# Tuning a minibinder against a bacterial amidase

The starting design is a 65-residue, three-helix minibinder that rests its third helix and C-terminal tail on a loop-rich surface of an N-acetylmuramoyl-L-alanine amidase from Pseudomonadota. All structures and binding effects here are model predictions, and experiments might show something different.

Target: MPAITDLPLPYADCLPERPAGSVTLVVIHCTELPDLATAREYGEKVLYESGAGNSGHYYIDRDGTTQRYVPGTRIAHHVRGHNADSIGIELVNRGRYPDWFVSTSQTMSERYPDVQIAALRELLAQLREEYPNLRAIAGHEDLDTARVPASDDPAVMVPRKLDPGPLFPWDAIVPACGLERVRA

Starting binder: MSDKEKQEEALDEFIKELENLIKENDNDDLDPLFELYNKFSSRISDKEIYERFKKVFFPFLYMLP

Backbone model:
């Protein structure tokens, strides 16, 4: 099994702690950014007065390289309304980058490489072992259905969050992971 | 002050207010962000400044969880 590399974010130690038993949900994201280095830069940005920013817990690059930015026993900011009880997994994928909110650019065309999905499968198996109450899995888009005015045409409404998107192979993940896919 | 200079000041004011709003974002509500965006969008009509105004707002909208 490939090793997971711990690369804590600069503010990871400032994030609130939680018991392992409070983790019930995995949320699948894609970064909607061009590469892992850019995703790291975005995760490092401090946004809140607490000294924290936004990030998932785990990041999986296109070649299956897996890094942990936040221990699963800390609460990361990655999904509105569900941060306290979930682990966020970010798959590096361009998504809608750089035109996240352009009305005519809402198609995600990048596939998820087989090696990236294999790494995700291995990570989910490890999380099932580590988190005794982990039972559910969702996409970010399943939990955040907000629609916002498009940046180029405010009469057009587009999804704020679309990750992991229609090319994410739910049928390859859900039967094997022992988790129930849930929606908001 | 020229109309363009007034709009540059409006953009600077927007950036400051947006950063403060994000720092204080306790409840993850998007409505205050769009209220702020709409307040300033009516004060900016210069094409170049308006494009910069959008390039400030929409990356923040993406970055929020």
């Amino acid at each position: 099994m490939p090793a997971i590399t711990d690369l804590p974010l600069p503010y990871a130690d400032c994030l609130p702690e939680r018991p392992a038993g409070s983790v019930t949900l995995v949320v699948i994201h894609c970064t909607e950014l061009p590469d892992l280095a850019t995703a790291r830069e975005y995760g490092e940005k401090v946004l809140y007065e607490s000294g924290a920013g936004n990030s998932g817990h785990y990041y999986i690059d296109r070649d299956g390289t897996t890094q942990r930015y936040v221990p699963g026993t800390r609460i990361a900011h990655h999904v509105r309304g569900h941060n306290a009880d979930s682990i966020g997994i970010e798959l590096v994928n361009r998504g809608r980058y750089p035109d996240w909110f352009v009305s005519t650019s809402q198609t995600m065309s990048e596939r998820y490489p087989d090696v990236q999905i294999a790494a995700l499968r291995e990570l989910l198996a490890q999380l099932r072992e580590e988190y005794p109450n982990l039972r559910a899995i969702a996409g970010h888009e399943d939990l955040d259905t907000a629609r916002v005015p498009a940046s180029d045409d405010p009469a057009v409404m587009v999804p704020r969050k679309l990750d992991p998107g229609p090319l994410f192979p739910w049928d390859a993940i859900v039967p094997a992971c022992g988790l129930e896919r849930v929606r908001a | 002050m020229s109309d363009k200079e007034k709009q540059e000041e409006a953009l600077d004011e927007f950036i400051k207010e947006l950063e403060n709003l994000i720092k204080e974002n306790d409840n993850d509500d998007l409505d205050p962000l769009f209220e702020l965006y709409n307040k300033f969008s009516s004060r900016i009509s210069d094409k170049e400044i308006y494009e910069r105004f959008k390039k400030v707002f929409f990356p923040f909208l993406y970055m929020l969880p």

The binder's Phe58, Leu61, Tyr62 and Met63 cover an aromatic patch around target Tyr42, Trp100 and Phe101. Backbone hydrogen bonds tie its last five residues to target Asn54, Arg160 and Lys161. From helix 2, Leu30 meets target Arg80 and Arg160, while Phe34 lies on target Val148 and Pro149.

## Y62F + M63I

If Y62F + M63I is made, predicted binding is comparable to that of the starting design. In helix 3, Phe62 gives up the tyrosine's hydrogen bond to the target Thr31 backbone, but keeps its aromatic neighbours and adds target Glu32. Ile63 trades target Lys45 for Leu47. Both side chains remain hydrophobic, which may explain the tolerance. Mutants that merely tie are not carried forward.

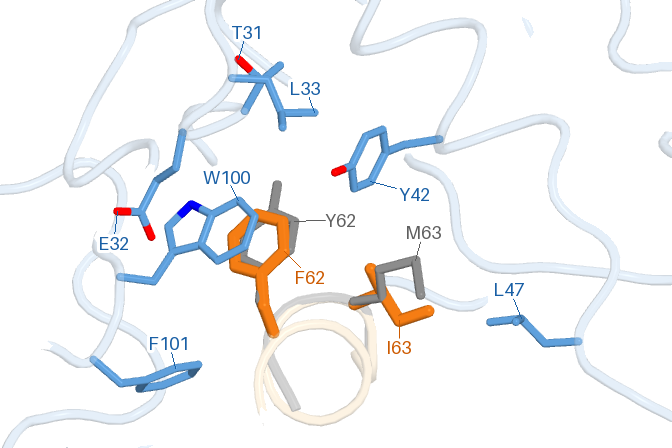
Y62F + M63I near target Thr31, Tyr42, Leu47, Trp100 and Phe101, with old side chains gray, new ones orange and target residues blue. In every panel, a dashed line is a polar contact in that particular model; a bond that most other predictions lack is treated as absent in the text.

## K54R

Introduced into the binder, K54R gives a lower predicted affinity. Lys54, in helix 3, hydrogen-bonds to the backbone of target Ser151. Arginine keeps the charge and still bonds to that serine, though no longer to its backbone, so the broader guanidinium group may fit less well.

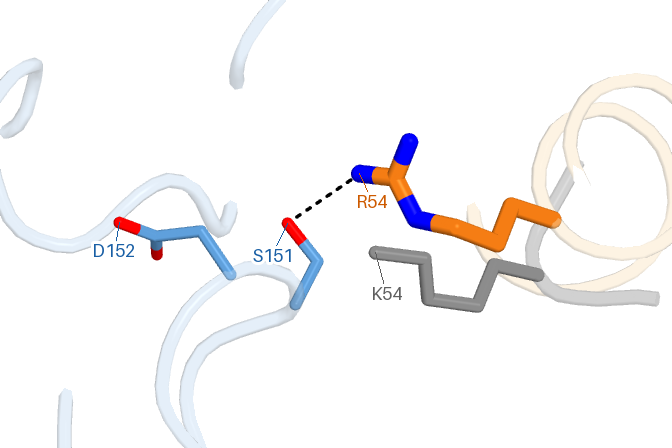
K54R beside target Ser151 and Asp152.

## K23R + P65A

K23R + P65A has a neutral influence on modelled binding. Arg23, in helix 1, adds a backbone-to-backbone hydrogen bond with target Glu49. The terminal alanine loses proline's contacts with target Asn54 and Val79, but retains His77, His78 and the backbone bond to Arg160. Gain and loss may cancel, or both may be minor.

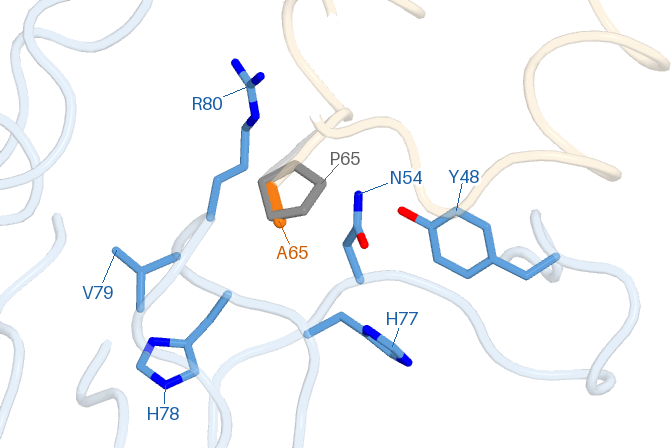
P65A among target Asn54, His77, His78 and Val79.

## I22F + P65Q

For I22F + P65Q, the computed effect on binding is unfavorable. Ile22, in helix 1, only grazes target Leu47 and Tyr48, whereas phenylalanine settles against Leu47. Gln65 exchanges target Asn54 and Val79 for Arg80 and a hydrogen bond to Asn83. Extra bulk in the helix or the cost of desolvating the amide could be responsible.

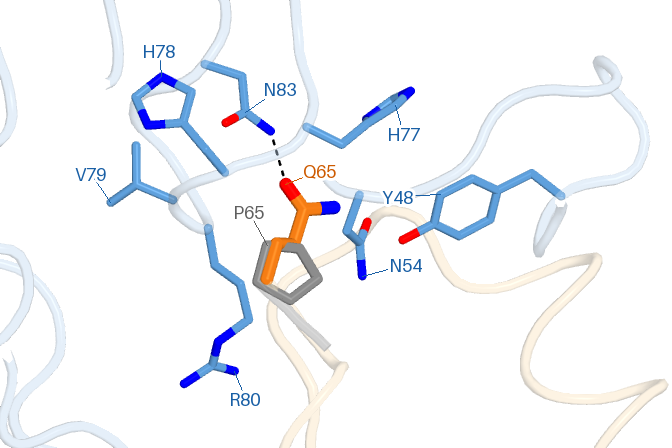
P65Q with target Asn54, His77, His78, Arg80 and Asn83.

## D28Q

For the D28Q mutant, we'd expect binding on par with the starting design's. This loop residue loses its salt bridge and packing with target Arg80 but keeps its backbone hydrogen bond there. The charge pair therefore looks dispensable.

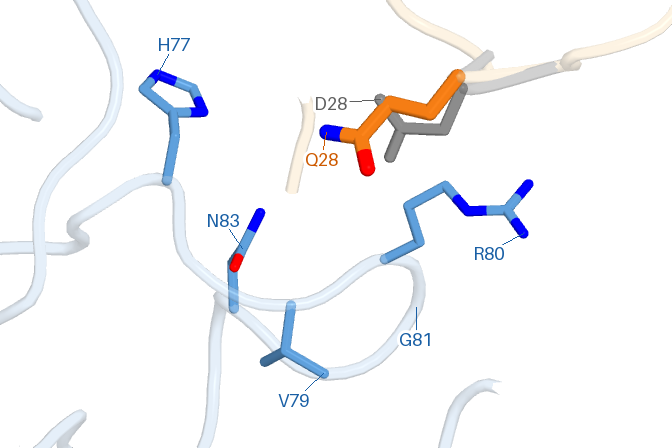
D28Q near target Arg80, Gly81 and Asn83.

## L30W

With L30W, binding is predicted to be poorer. Leucine lies against target Arg80 and Arg160; tryptophan keeps Arg80 but meets Tyr48 in place of Arg160. The indole may be too large for a spot where leucine reaches both arginines.

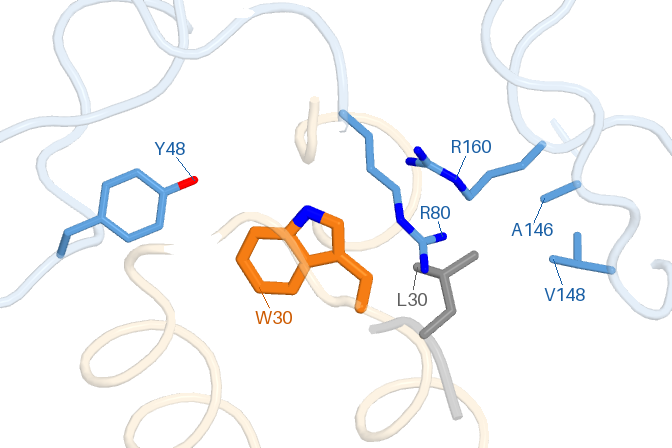
L30W with target Tyr48, Arg80 and Arg160.

## F34Y + P65N

Introducing F34Y + P65N compromises the computed affinity. Tyr34 keeps phenylalanine's contacts. Asn65 hydrogen-bonds to target Asn83 and the Val79 backbone, but loses proline's packing against Asn54 and Val79, and binder Leu61 also leaves target Val148. The new polar bonds may not repay the lost packing, though neither mutation can be singled out.

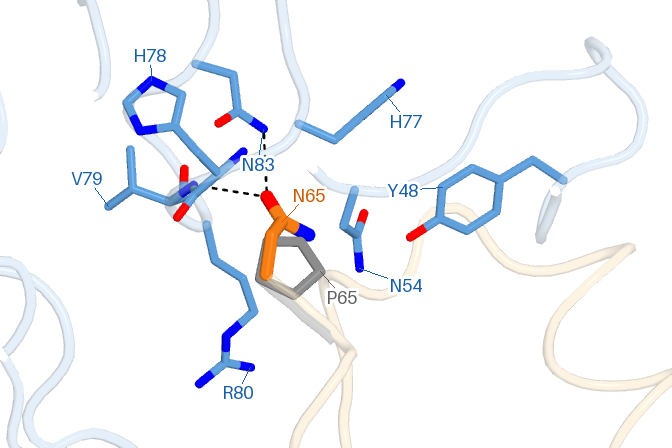
P65N near target Asn54, His77, Val79 and Asn83.

## F60K + Y62F

F60K + Y62F, within helix 3, is predicted to favor binding, and this mutant becomes the best design so far. Lys60, like the phenylalanine before it, only brushes target Leu47. Phe62 again swaps the target Thr31 bond for contact with Glu32. Elsewhere, binder Lys23 gains a backbone bond with target Glu49, and binder Met63 reaches target Leu47.

Lysine may suit a position at the edge of the interface better than an aromatic ring does. F60K has not been tested alone, however, so the gain belongs to the pair, and both are carried forward.

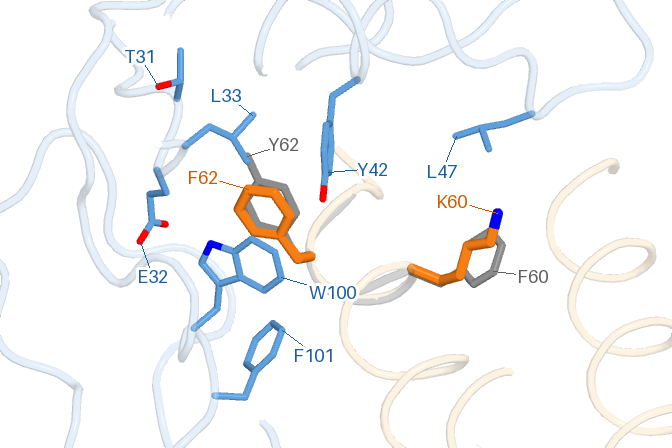
F60K + Y62F with target Glu32, Tyr42, Leu47, Trp100 and Phe101.

## K23I + F58H

The prediction for K23I + F58H is strongly unfavorable against the best design so far. Previously, Lys23 met target Glu49, and Phe58 lay against target Phe101 and Ser151. The mutant cannot be placed reliably, so there are no new contacts to read. Losing a charge near the glutamate and putting a polar ring against Phe101 are both plausible costs.

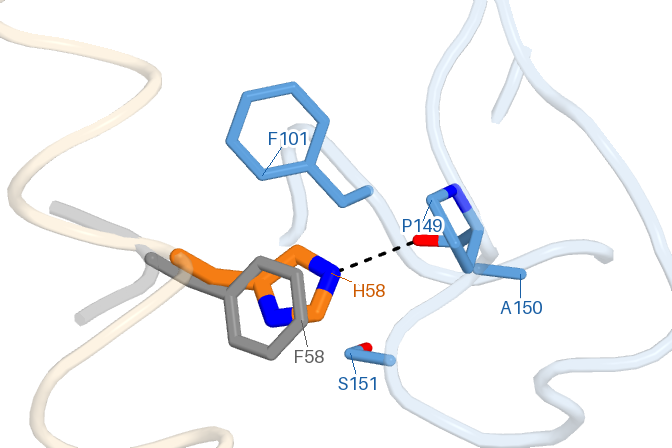
F58H near target Phe101, Pro149 and Ser151.

## N27L

We'd expect the N27L mutant to bind about as well as the best design so far. Asn27 has no consistent partner on the target, and leucine only skims target Arg80. A hydrophobic side chain probably finds little to bury at this loop position.

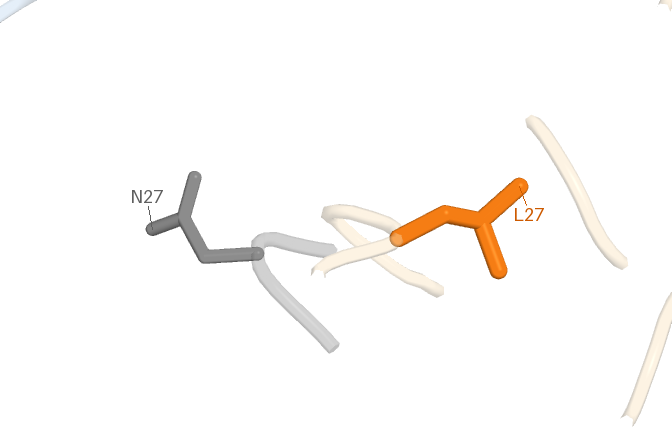
N27L, with the old binder superimposed on the new pose and no target residue close enough to draw.

## I22S

If I22S is made, predicted binding is far poorer. Serine loses isoleucine's light touch on target Leu47 and Tyr48, and distant contacts go too: binder Lys54 with target Ser151, binder Met63 with target Lys45, and binder Pro65 with target His77. That spread suggests Ile22 supports the helical bundle that presents the interface, a job a small polar residue would do badly.

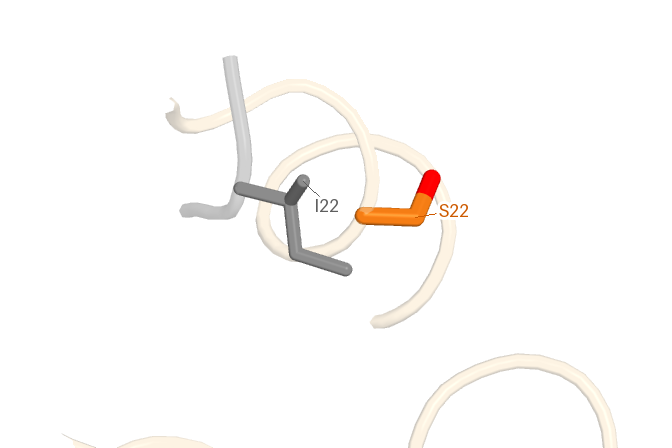
I22S, with the old binder overlaid on the new pose and no target residue within drawing range.

## I22V + L61E

Together, I22V + L61E give a severely reduced predicted affinity. Leu61 had nestled among target Phe101, Val148 and Arg160, but the mutant has no trustworthy bound position. Burying a carboxylate there is probably costly even beside an arginine, and valine may also weaken the support Ile22 seems to give.

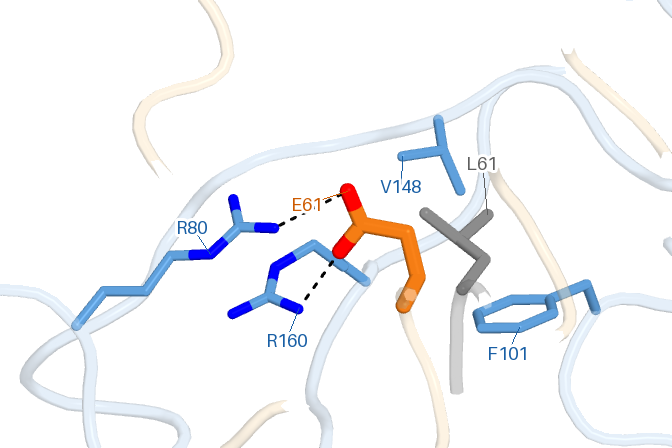
L61E with target Arg80, Phe101, Val148 and Arg160.

## L61Y + L64F

L61Y + L64F strongly disfavors binding in the model. Tyr61 keeps leucine's neighbours but loses the backbone hydrogen bond to target Arg160. In the tail, Phe64 retains its backbone bonds and adds target Tyr48. The larger rings may push the main chain out of its preferred position.

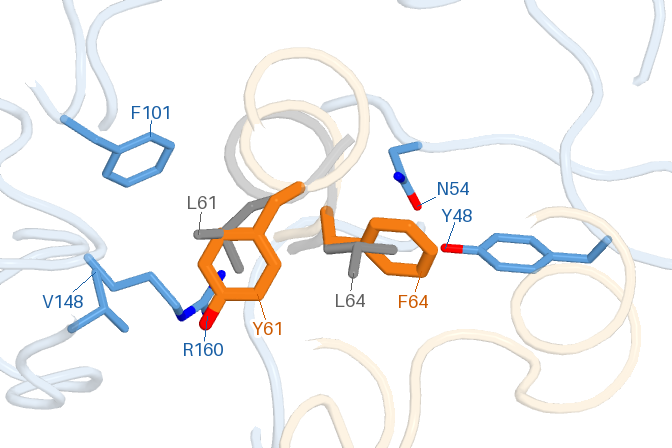
L61Y + L64F among target Tyr48, Phe101, Val148 and Arg160.

## L64W + P65W

For L64W + P65W, the predicted effect on binding is unfavorable. Both tryptophans reach target Arg80, and Trp65 adds Tyr48 while keeping proline's partners. However, residue 64 loses its backbone bond to target Lys161, and binder Phe62 leaves target Leu33. Covering more surface apparently does not compensate for disturbing the tail.

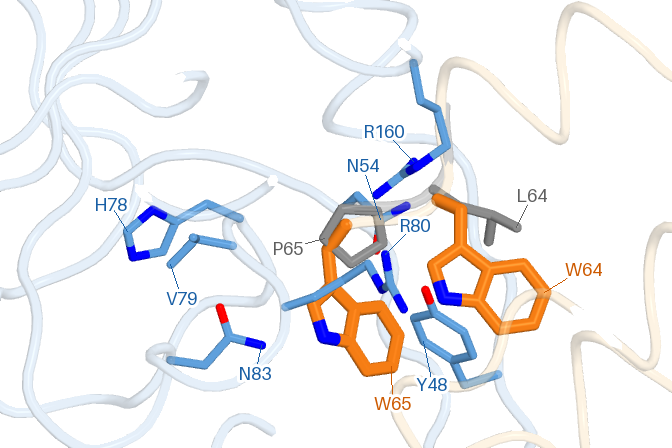
L64W + P65W near target Tyr48, His78, Arg80 and Arg160.

## N27E + F62H

For N27E + F62H, expected binding is level with the best design so far. Glu27 gives a previously unengaged loop position hydrogen bonds to target His77 and Asn83. His62 loses target Leu33 and Tyr42 but stays against Trp100 and Phe101, hydrogen-bonding to the tryptophan. Polar gains may offset the reduced packing.

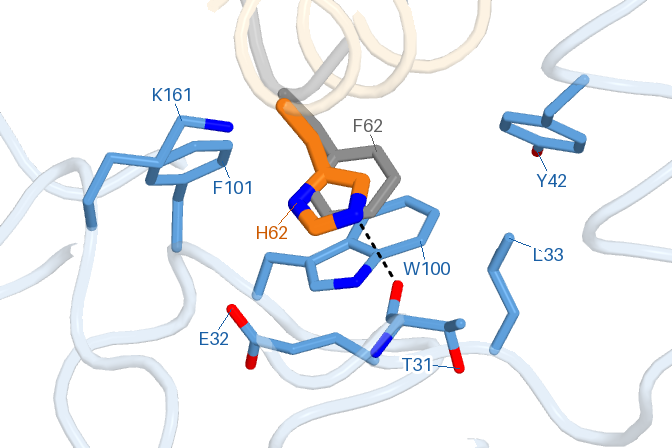
F62H with target Leu33, Tyr42, Trp100 and Phe101.

## N25D + N27E

If N25D + N27E is made, computed binding stays about the same. In the binder's loop, Asp25 firms up a marginal contact with target Tyr48, while Glu27 forms hydrogen bonds with target Arg80, Gly81 and Asn83. These peripheral bonds may do little more than replace bonds to water.

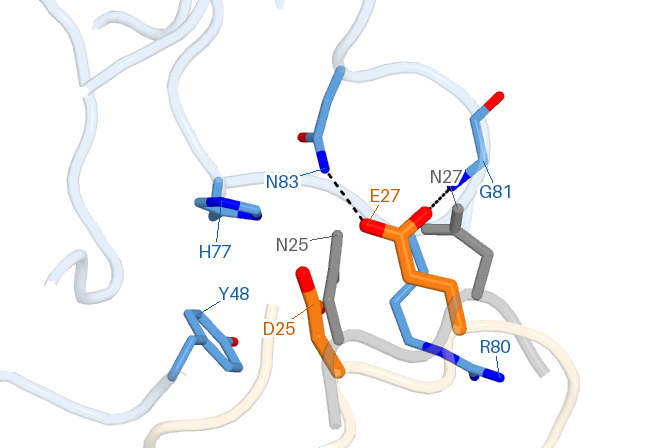
N25D + N27E near target Tyr48, Arg80, Gly81 and Asn83.

## K54W + F58Y

Introduced into helix 3, K54W + F58Y lowers the modelled affinity. Trp54 rests against target Ser151 without lysine's hydrogen bond. Tyr58 keeps phenylalanine's partners and adds target Ala150 and a bond to the Pro149 backbone. Losing the lysine may outweigh those additions, which would fit K54R, but the two effects are not separated.

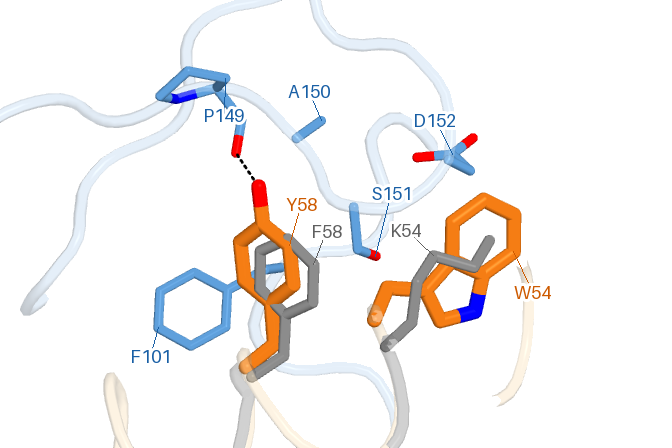
K54W + F58Y beside target Phe101, Pro149, Ala150 and Ser151.

## P59T

P59T favors binding in the prediction and is carried forward. Proline sat against target Trp100, whereas threonine makes only glancing contact with Trp100 and Tyr42, so its own contacts do not explain the gain. Replacing proline restores a backbone NH within helix 3, which may let the helix seat its other residues more comfortably.

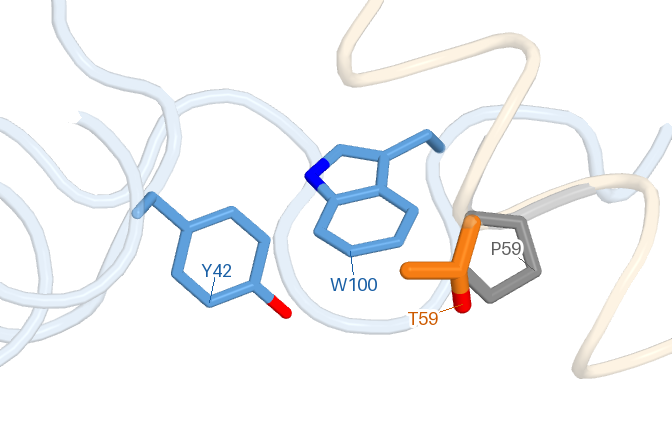
P59T near target Tyr42 and Trp100.

## The final design

The best design overall is P59T + F60K + Y62F. It is predicted to bind better than the start, and its interface is modelled with confidence.

Final binder: MSDKEKQEEALDEFIKELENLIKENDNDDLDPLFELYNKFSSRISDKEIYERFKKVFFTKLFMLP

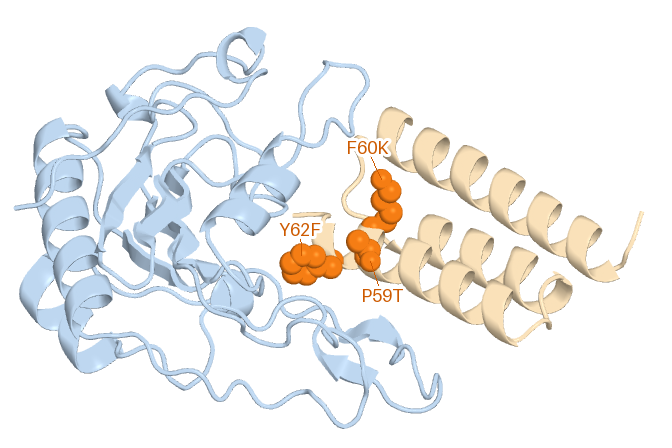
The final complex, with the target pale blue, the binder pale orange and side chains that differ from the start as orange spheres.

## What this target wants from a binder

The predictions favor a hydrophobic face on helix 3: phenylalanine at 58, leucine at 61, an aromatic ring at 62 and methionine or a similar residue at 63, set against target Tyr42, Trp100 and Phe101. Beside that face, they prefer threonine to proline at 59, and Lys60 together with Phe62. The tail should keep its backbone bonds to target Arg160 and Lys161, with leucine at 64 and a compact residue such as proline at 65.

In supporting roles, the models favor keeping binder Ile22, Leu30, Phe34 and Lys54. They argue against serine at 22, tryptophan at 30 and arginine at 54. Charge or bulk at 61, histidine at 58 and larger tail residues also look risky, though that evidence comes from paired mutations. Extra hydrogen bonds from the binder loop around residue 27 bring no clear predicted benefit, and a well-supported helix and an undisturbed tail appear to matter more.